# Antibody Fv swaps against a Caudoviricetes coil containing protein

Target, a coil containing protein from unclassified Caudoviricetes (residues unprefixed): MFIYTVVLEDWSFGELNDAAKYAEFDNPEEAFALHDEIDGVMESNGTGDHLFEGKLYDSVDVKVSRKK

Starting Fv (heavy chain H:, light chain L:, each numbered sequentially): VH: QVQLKESGPGLVAPSQSLSITCTVSGFSIRHAYLNWVRQPPEKGLEWLGMIRSNGKKIYNSALKSRLSITKDNSKSQVFLKMNSLQTDDTARYYCAMSLLDDALDYWGQGTLVTVSA VL: NIMMTQSPSSLAVSAGEKVTMSCKSSQSLLDILFTNVYLAWYQQKPGQSPKLLIYWASERESGVPDRFTGSGSGTDFTLTINSVQTEDLAVYYCHQSRRRWTFGGGTKLEIK

In silico complex, binder last:
Amino acid sequence: MFIYTVVLEDWSFGELNDAAKYAEFDNPEEAFALHDEIDGVMESNGTGDHLFEGKLYDSVDVKVSRKK
Amino acid sequence: QVQLKESGPGLVAPSQSLSITCTVSGFSIRHAYLNWVRQPPEKGLEWLGMIRSNGKKIYNSALKSRLSITKDNSKSQVFLKMNSLQTDDTARYYCAMSLLDDALDYWGQGTLVTVSA
Amino acid sequence: NIMMTQSPSSLAVSAGEKVTMSCKSSQSLLDILFTNVYLAWYQQKPGQSPKLLIYWASERESGVPDRFTGSGSGTDFTLTINSVQTEDLAVYYCHQSRRRWTFGGGTKLEIK
Repeated sequence: MFIYTVVLEDWSFGELNDAAKYAEFDNPEEAFALHDEIDGVMESNGTGDHLFEGKLYDSVDVKVSRKK
Repeated sequence: QVQLKESGPGLVAPSQSLSITCTVSGFSIRHAYLNWVRQPPEKGLEWLGMIRSNGKKIYNSALKSRLSITKDNSKSQVFLKMNSLQTDDTARYYCAMSLLDDALDYWGQGTLVTVSA
Repeated sequence: NIMMTQSPSSLAVSAGEKVTMSCKSSQSLLDILFTNVYLAWYQQKPGQSPKLLIYWASERESGVPDRFTGSGSGTDFTLTINSVQTEDLAVYYCHQSRRRWTFGGGTKLEIK
């Protein structure tokens, strides 16, 4: 069994500097739907950034892990 | 059934550019990482770079200035361009797909590229 | 860059014997955000493309025989084949996926 986590990432200076878990799903389709929504917001807001818990992130990803 | 197939030029002259297309069937590349890996004859594997599901690209740092990876989700295709080829760029070039488990789950058969005058 | 060092570079054993090969990374492959370990093993038989055997250090890919076992911790990893079969003749590569993915140099396994 897998968990699909939507992850926000900070790629300042072309390297991955920070990441945060945004939401977790059992269903990969729900994870990708949220990922696509956030990616679209980042693209449309002009700066390419998304604010979350006081930090700015410029990338969104989905990561898989084994459910314990 | 997931399949990856590379299509490339075979023979390339020194100083010219390489273009290879990877066509993926049986799985949507929209949500996968697509990688390029090469293997010179009788040598080990060298990762060249990837394009992530969101379009972000990461390249092998030693080769970054010569590489470009792009994709077309609607055609299920990933493209490698490499500039300024030399004879030591002779290798079998693979595309390989990661399904978010941080591993290369599926590999193409590879296409041999020979750089020779 | 994270360097991956495999040993031995080659070995030969008889069918039915146990084989152990080593992979060492220059930096920890543990994820601080997830519990995953960024280490995988691949098998490349003569004339074939590499095939994923083990991901996250110890998880067998679907269809991989249970004689293949991955183990290890943050920088030290082992692939074990408990009873080698003649079809296991291959080069085995370890691979890190933490940062700017890299492969080890390979261990060539021959069957006497």

All structures and binding outcomes here were computational predictions, and none was measured.

## 1. CDR-L1 and CDR-L3

The first mutant combined L:p.Leu33Ser and L:p.Arg99Ile. L:Leu33 had packed against the target's Ala19 and hydrogen-bonded through its backbone to Lys21, while L:Arg99 only grazed Leu16.

It scored level with the starting design, which remained the parent sequence. Serine lost the packing but kept the backbone bond, and isoleucine found no steady partner. Neither original side chain seemed essential.

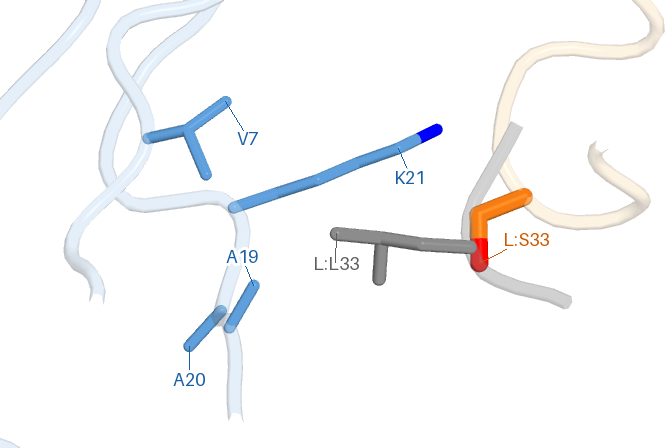
L:p.Leu33Ser near Ala19 and Lys21, with the old side chain gray, the new one orange and target residues blue. The close-ups each come from a single predicted structure, whose polar contacts are dashed; the text follows the consensus of the predictions, so the two can differ.

## 2. CDR-H2 and CDR-H3

H:p.Asn54Ser was paired with H:p.Leu99Ala. The asparagine had hydrogen-bonded to Ser59 and the Val60 backbone; the leucine brushed Val64.

Computed binding hardly moved, and neither swap was kept. H:Ser54 retained only the Ser59 bond, and H:Ala99 made no lasting contact. New hydrogen bonds from H:Ser53 to Asp61 and H:Tyr33 to Lys63 may have offset the losses.

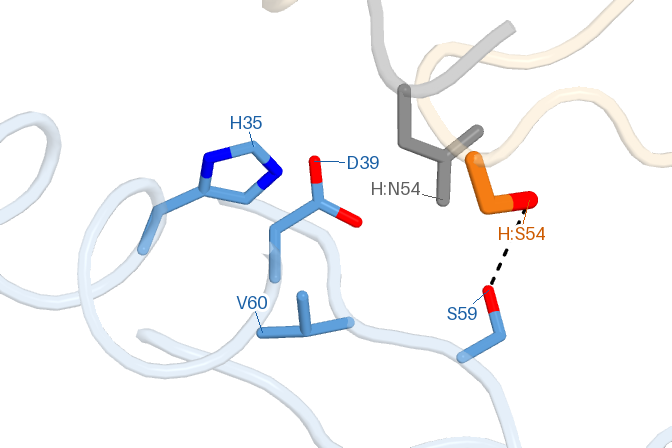
H:p.Asn54Ser beside Ser59 and Val60.

## 3. CDR-H2 and CDR-L1

H:p.Asn54Ser returned with H:p.Ile58Ser and L:p.Asn36Glu. H:Asn54 had bonded to Ser59 and Val60, H:Ile58 had rested on Trp11, and L:Asn36 had contacted Ser65 and the Val64 backbone.

This mutant was superior by the score and became the parent sequence. L:Glu36 stayed against Ser65, bonded to the Arg66 backbone and formed a salt bridge with its side chain. H:Ser54 held Ser59, while H:Ser58 scarcely reached Trp11. Elsewhere, H:Arg30 gained a bridge to Asp39, and H:Arg52 lost its bridges to Glu9 and Asp61. Charge pairing with Arg66 plausibly helped, although no swap was isolated.

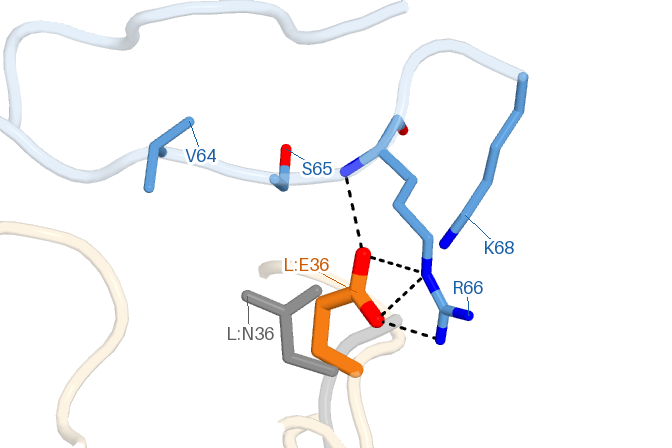
L:p.Asn36Glu among Val64, Ser65, Arg66 and Lys68.

## 4. CDR-H1 and CDR-H2

The swaps were H:p.Tyr33Ser and H:p.Lys56Ile. The tyrosine had packed on Asp61 and hydrogen-bonded to it and Lys63. The lysine had lain against Trp11 and Ser59 and paired with Asp58.

Computed binding went down sharply, and the mutant was discarded. No reliable pose emerged. Serine was probably too short to replace the tyrosine's contacts, but the two swaps could not be separated.

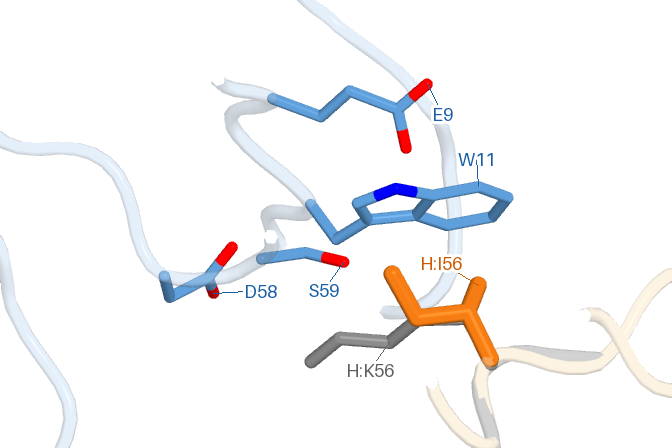
H:p.Lys56Ile near Trp11, Asp58 and Ser59, overlaid on the parent sequence's pose.

## 5. CDR-H3

H:p.Leu100Glu replaced a leucine nestled among Tyr4, Phe32, Val62, Lys63 and Val64, its backbone bonded to that of Val64.

The mutant scored far below the parent sequence and was dropped. The model could not place it with confidence, probably because a carboxylate is costly to bury among largely hydrophobic side chains.

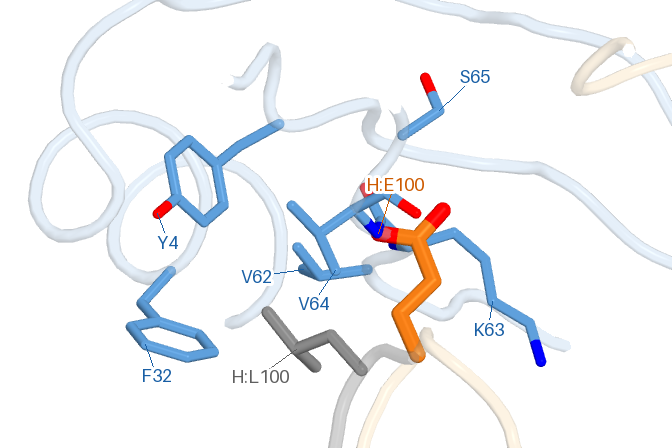
H:p.Leu100Glu among Tyr4, Phe32, Val62 and Val64, overlaid on the parent sequence's pose.

## 6. CDR-L1

L:p.Leu33Val shortened a residue that had touched Ala19 and Lys21.

The score was essentially unchanged, so leucine stayed. Valine lost Ala19 but kept the packing and backbone bond with Lys21. As with serine, side-chain size appeared to matter little.

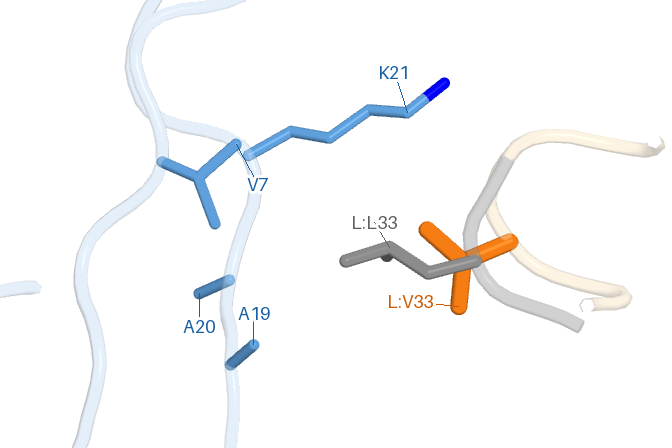
L:p.Leu33Val beside Ala19 and Lys21.

## 7. CDR-L2

L:p.Ser58Asp put an acid where serine had only skimmed Arg66.

Computed binding went up, making this mutant the parent sequence. Aspartate formed a salt bridge with Arg66, and the L:Trp56 backbone gained a hydrogen bond to the same residue. Arginine's broad guanidinium group can engage several partners, which likely explained the benefit of another carboxylate.

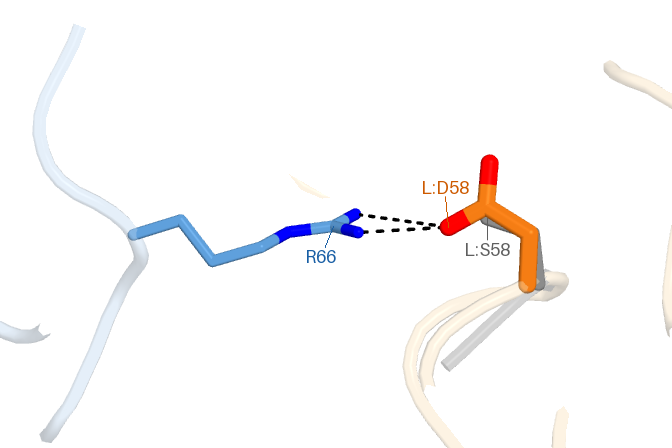
L:p.Ser58Asp beside Arg66.

## 8. CDR-H1, CDR-H2 and CDR-L2

This mutant carried H:p.Tyr33Phe, H:p.Ser53Thr, H:p.Ser54Asp and L:p.Glu59Asp. H:Tyr33 had bonded to Asp61 and Lys63, H:Ser53 to Asp61, and H:Ser54 to Ser59; L:Glu59 had paired with Arg66.

It was greatly inferior by the score, and all four swaps were abandoned. No trustworthy pose was found. Removing the tyrosine hydroxyl or adding an acid near the target's aspartates could have hurt, but the cause remained unresolved.

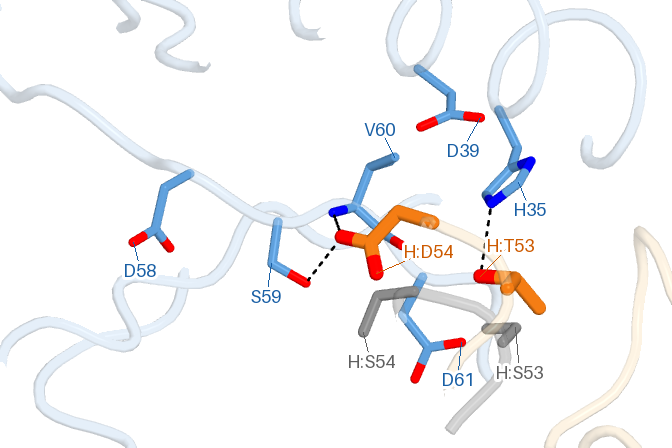
H:p.Ser54Asp and H:p.Ser53Thr near Asp39, Asp58, Ser59 and Asp61.

## 9. CDR-H3 and CDR-L1

H:p.Asp101Leu and L:p.Thr35Asp changed residues that had made only glancing contact with Val64 and Lys68, respectively.

The mutant scored above the parent sequence and replaced it. L:Asp35 gained a salt bridge and a backbone hydrogen bond with Lys68. H:Leu101 still hardly met Val64, and H:Leu100 lost its Lys63 packing and Val64 backbone bond. The new charge pair offered one explanation; removing an acid beside hydrophobic Val64 offered another.

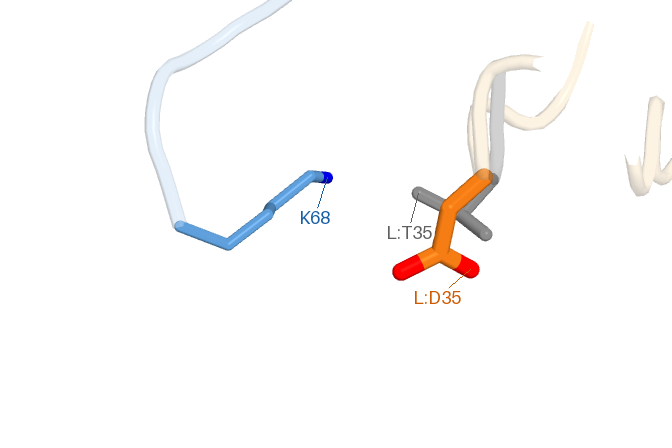
L:p.Thr35Asp beside Lys68.

## 10. CDR-H3

H:p.Asp102Gln neutralized a residue that had formed a salt bridge with Lys63.

Computed binding held steady, and aspartate was retained. Glutamine only brushed Lys63, suggesting that this bridge contributed little.

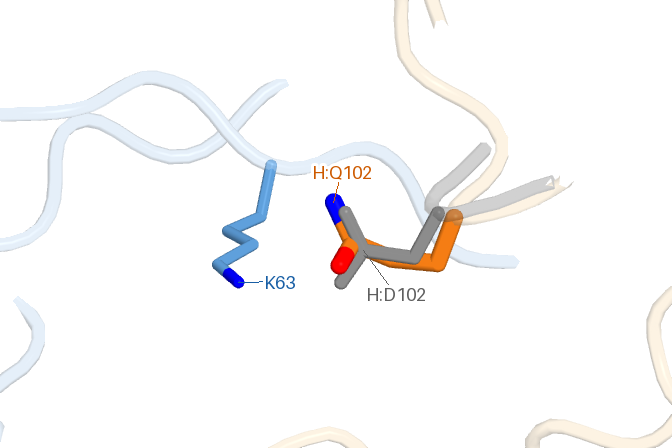
H:p.Asp102Gln beside Lys63.

## 11. CDR-H2

H:p.Ser53Asn enlarged a serine that had hydrogen-bonded to Asp61.

The mutant roughly tied with the parent sequence and was set aside. Asparagine bonded to both Asp61 and His35; the contacts did not explain why this brought no gain.

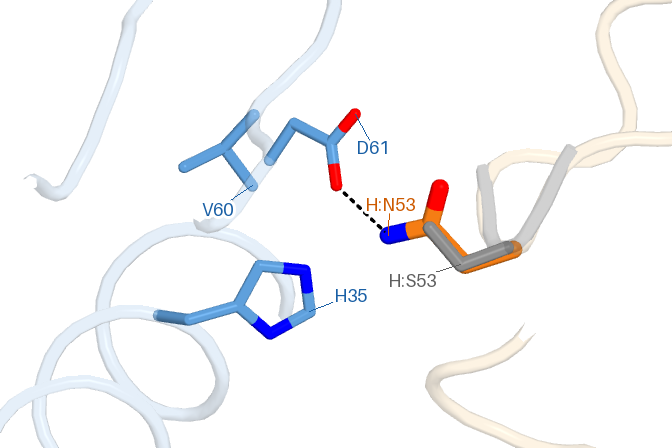
H:p.Ser53Asn near His35, Val60 and Asp61.

## 12. CDR-H1

H:p.Tyr33Pro removed the ring and hydroxyl that had packed against and bonded to Asp61.

Computed binding went down, so tyrosine stayed. Proline made no persistent contact, and a restored bridge from H:Arg52 to Asp61 did not compensate. Every mutant lacking this tyrosine had scored lower, suggesting that its reach and hydroxyl mattered, though proline may also have strained the loop.

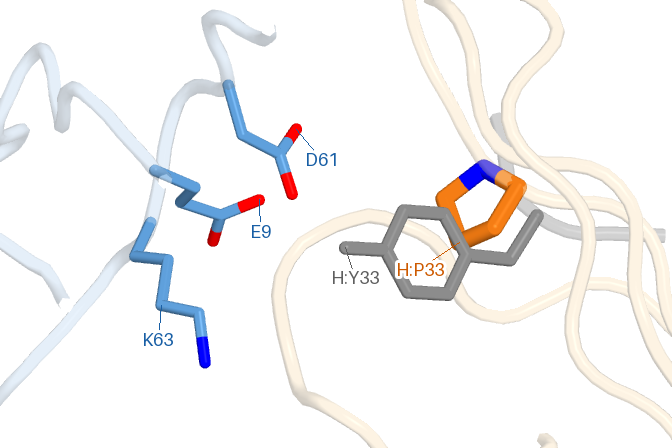
H:p.Tyr33Pro near Glu9, Asp61 and Lys63.

## 13. CDR-L3

L:p.Arg100Lys exchanged one base for another at a salt bridge with Glu15.

The two designs scored about equally, leaving the parent sequence in place. Lysine made no steady contact, so the bridge appeared dispensable.

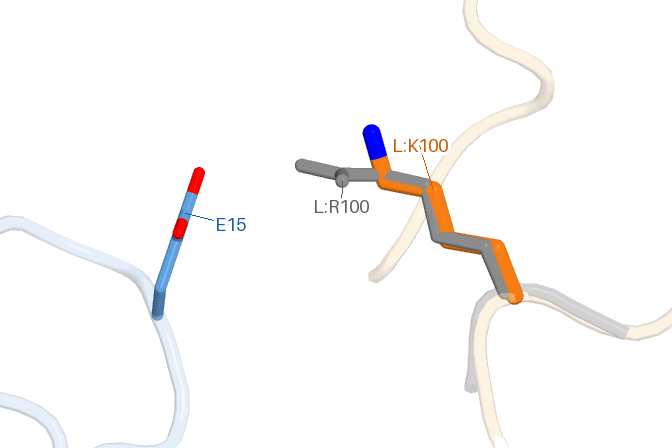
L:p.Arg100Lys beside Glu15.

## 14. CDR-H2, CDR-L1, light framework and CDR-L2

H:p.Lys56Arg accompanied L:p.Glu36Asp, L:p.Tyr55Phe and L:p.Trp56Pro. H:Lys56 had contacted Trp11 and Asp58, and L:Glu36 had bridged to Arg66 and Lys68. L:Tyr55 grazed Phe2, while L:Trp56 covered Phe2, Val64, Ser65 and Arg66.

The mutant scored far below the parent sequence and was rejected. Its pose could not be resolved. Replacing tryptophan's broad face with proline was the most drastic swap and a likely contributor, but it was not tested alone.

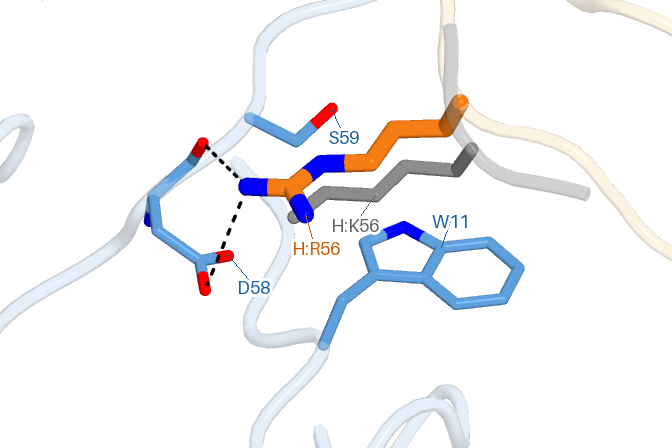
H:p.Lys56Arg near Trp11, Asp58 and Ser59.

## 15. CDR-H2

H:p.Arg52His altered a residue whose remaining contact had been packing on Trp11.

Computed binding was little changed, and the swap was not adopted. Histidine also lay against Trp11, suggesting that a full positive charge was unnecessary.

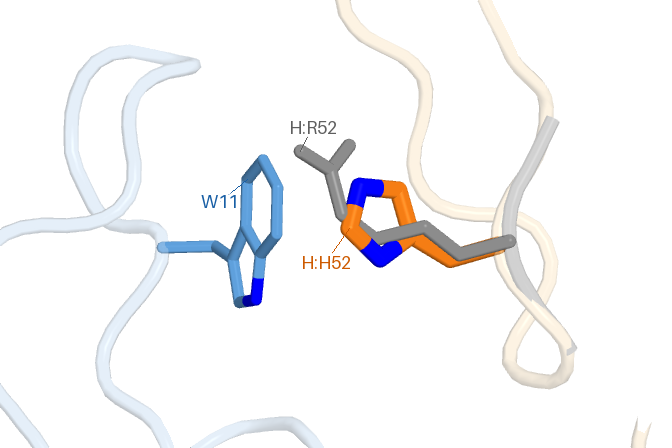
H:p.Arg52His beside Trp11.

## 16. CDR-H2 and CDR-L3

This mutant combined H:p.Arg52Thr, H:p.Ser53Asn, H:p.Lys56Ile and L:p.Arg100Lys. H:Arg52 and H:Lys56 had packed on Trp11, the latter also pairing with Asp58. H:Ser53 had bonded to Asp61, and L:Arg100 had paired with Glu15.

It was superior by the score, and all four swaps were kept. H:Thr52 and H:Ile56 packed on Trp11, H:Asn53 bonded to His35 and the Val60 backbone, and L:Lys100 rested against Glu15. H:Ser54 and H:Ser58 gained bonds to the Val60 and Gly14 backbones, respectively.

Shorter, uncharged residues may have let CDR-H2 settle closer, although no single swap could be credited. Tolerance of H:Ile56 here also pointed toward H:p.Tyr33Ser as the problem in mutant 4.

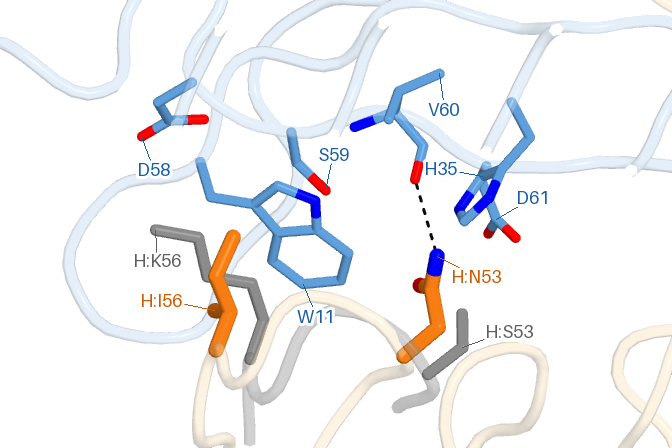
H:p.Lys56Ile and H:p.Ser53Asn near Trp11, His35, Asp58 and Val60.

## Final design and target preferences

Mutant 16 was the best overall, scoring far above the starting design with a confidently predicted interface. It accumulated the swaps from mutants 3, 7, 9 and 16.

Final sequence: VH: QVQLKESGPGLVAPSQSLSITCTVSGFSIRHAYLNWVRQPPEKGLEWLGMITNSGIKSYNSALKSRLSITKDNSKSQVFLKMNSLQTDDTARYYCAMSLLLDALDYWGQGTLVTVSA VL: NIMMTQSPSSLAVSAGEKVTMSCKSSQSLLDILFDEVYLAWYQQKPGQSPKLLIYWADERESGVPDRFTGSGSGTDFTLTINSVQTEDLAVYYCHQSRRKWTFGGGTKLEIK

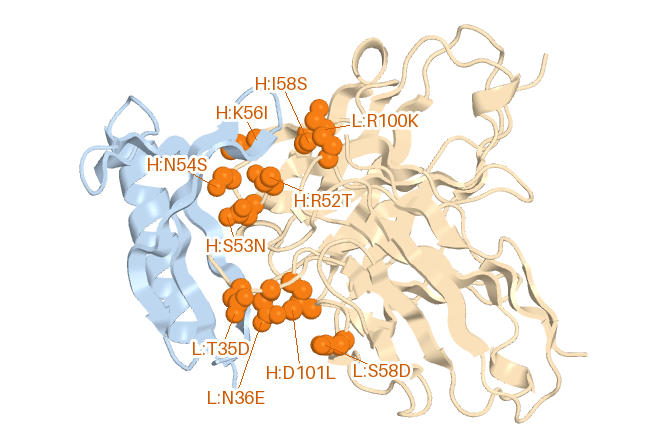
The final complex, with the target pale blue, the binder pale orange and side chains differing from the start as orange spheres.

The predictions favored a hydrophobic leucine at H:100, against Tyr4, Phe32, Val62 and Val64, and tyrosine at H:33 to reach Asp61. Aromatic L:Trp56 and L:Phe34 packed broadly on the target's strands, though neither was tested individually.

They also favored acids around the target's basic C-terminus: L:Glu36, L:Asp58 and L:Glu59 at Arg66, and L:Asp35 at Lys68. Only L:Asp58 had its benefit isolated. In CDR-H2, the preferred combination placed uncharged H:Thr52 and H:Ile56 on Trp11, with compact hydrogen-bonding residues at H:53, H:54 and H:58.

Side-chain size at L:33 and the salt bridges to Lys63 and Glu15 mattered little to computed binding. The predictions argued against placing an acid at H:100, replacing H:Tyr33 and, less certainly, removing the ring at L:56.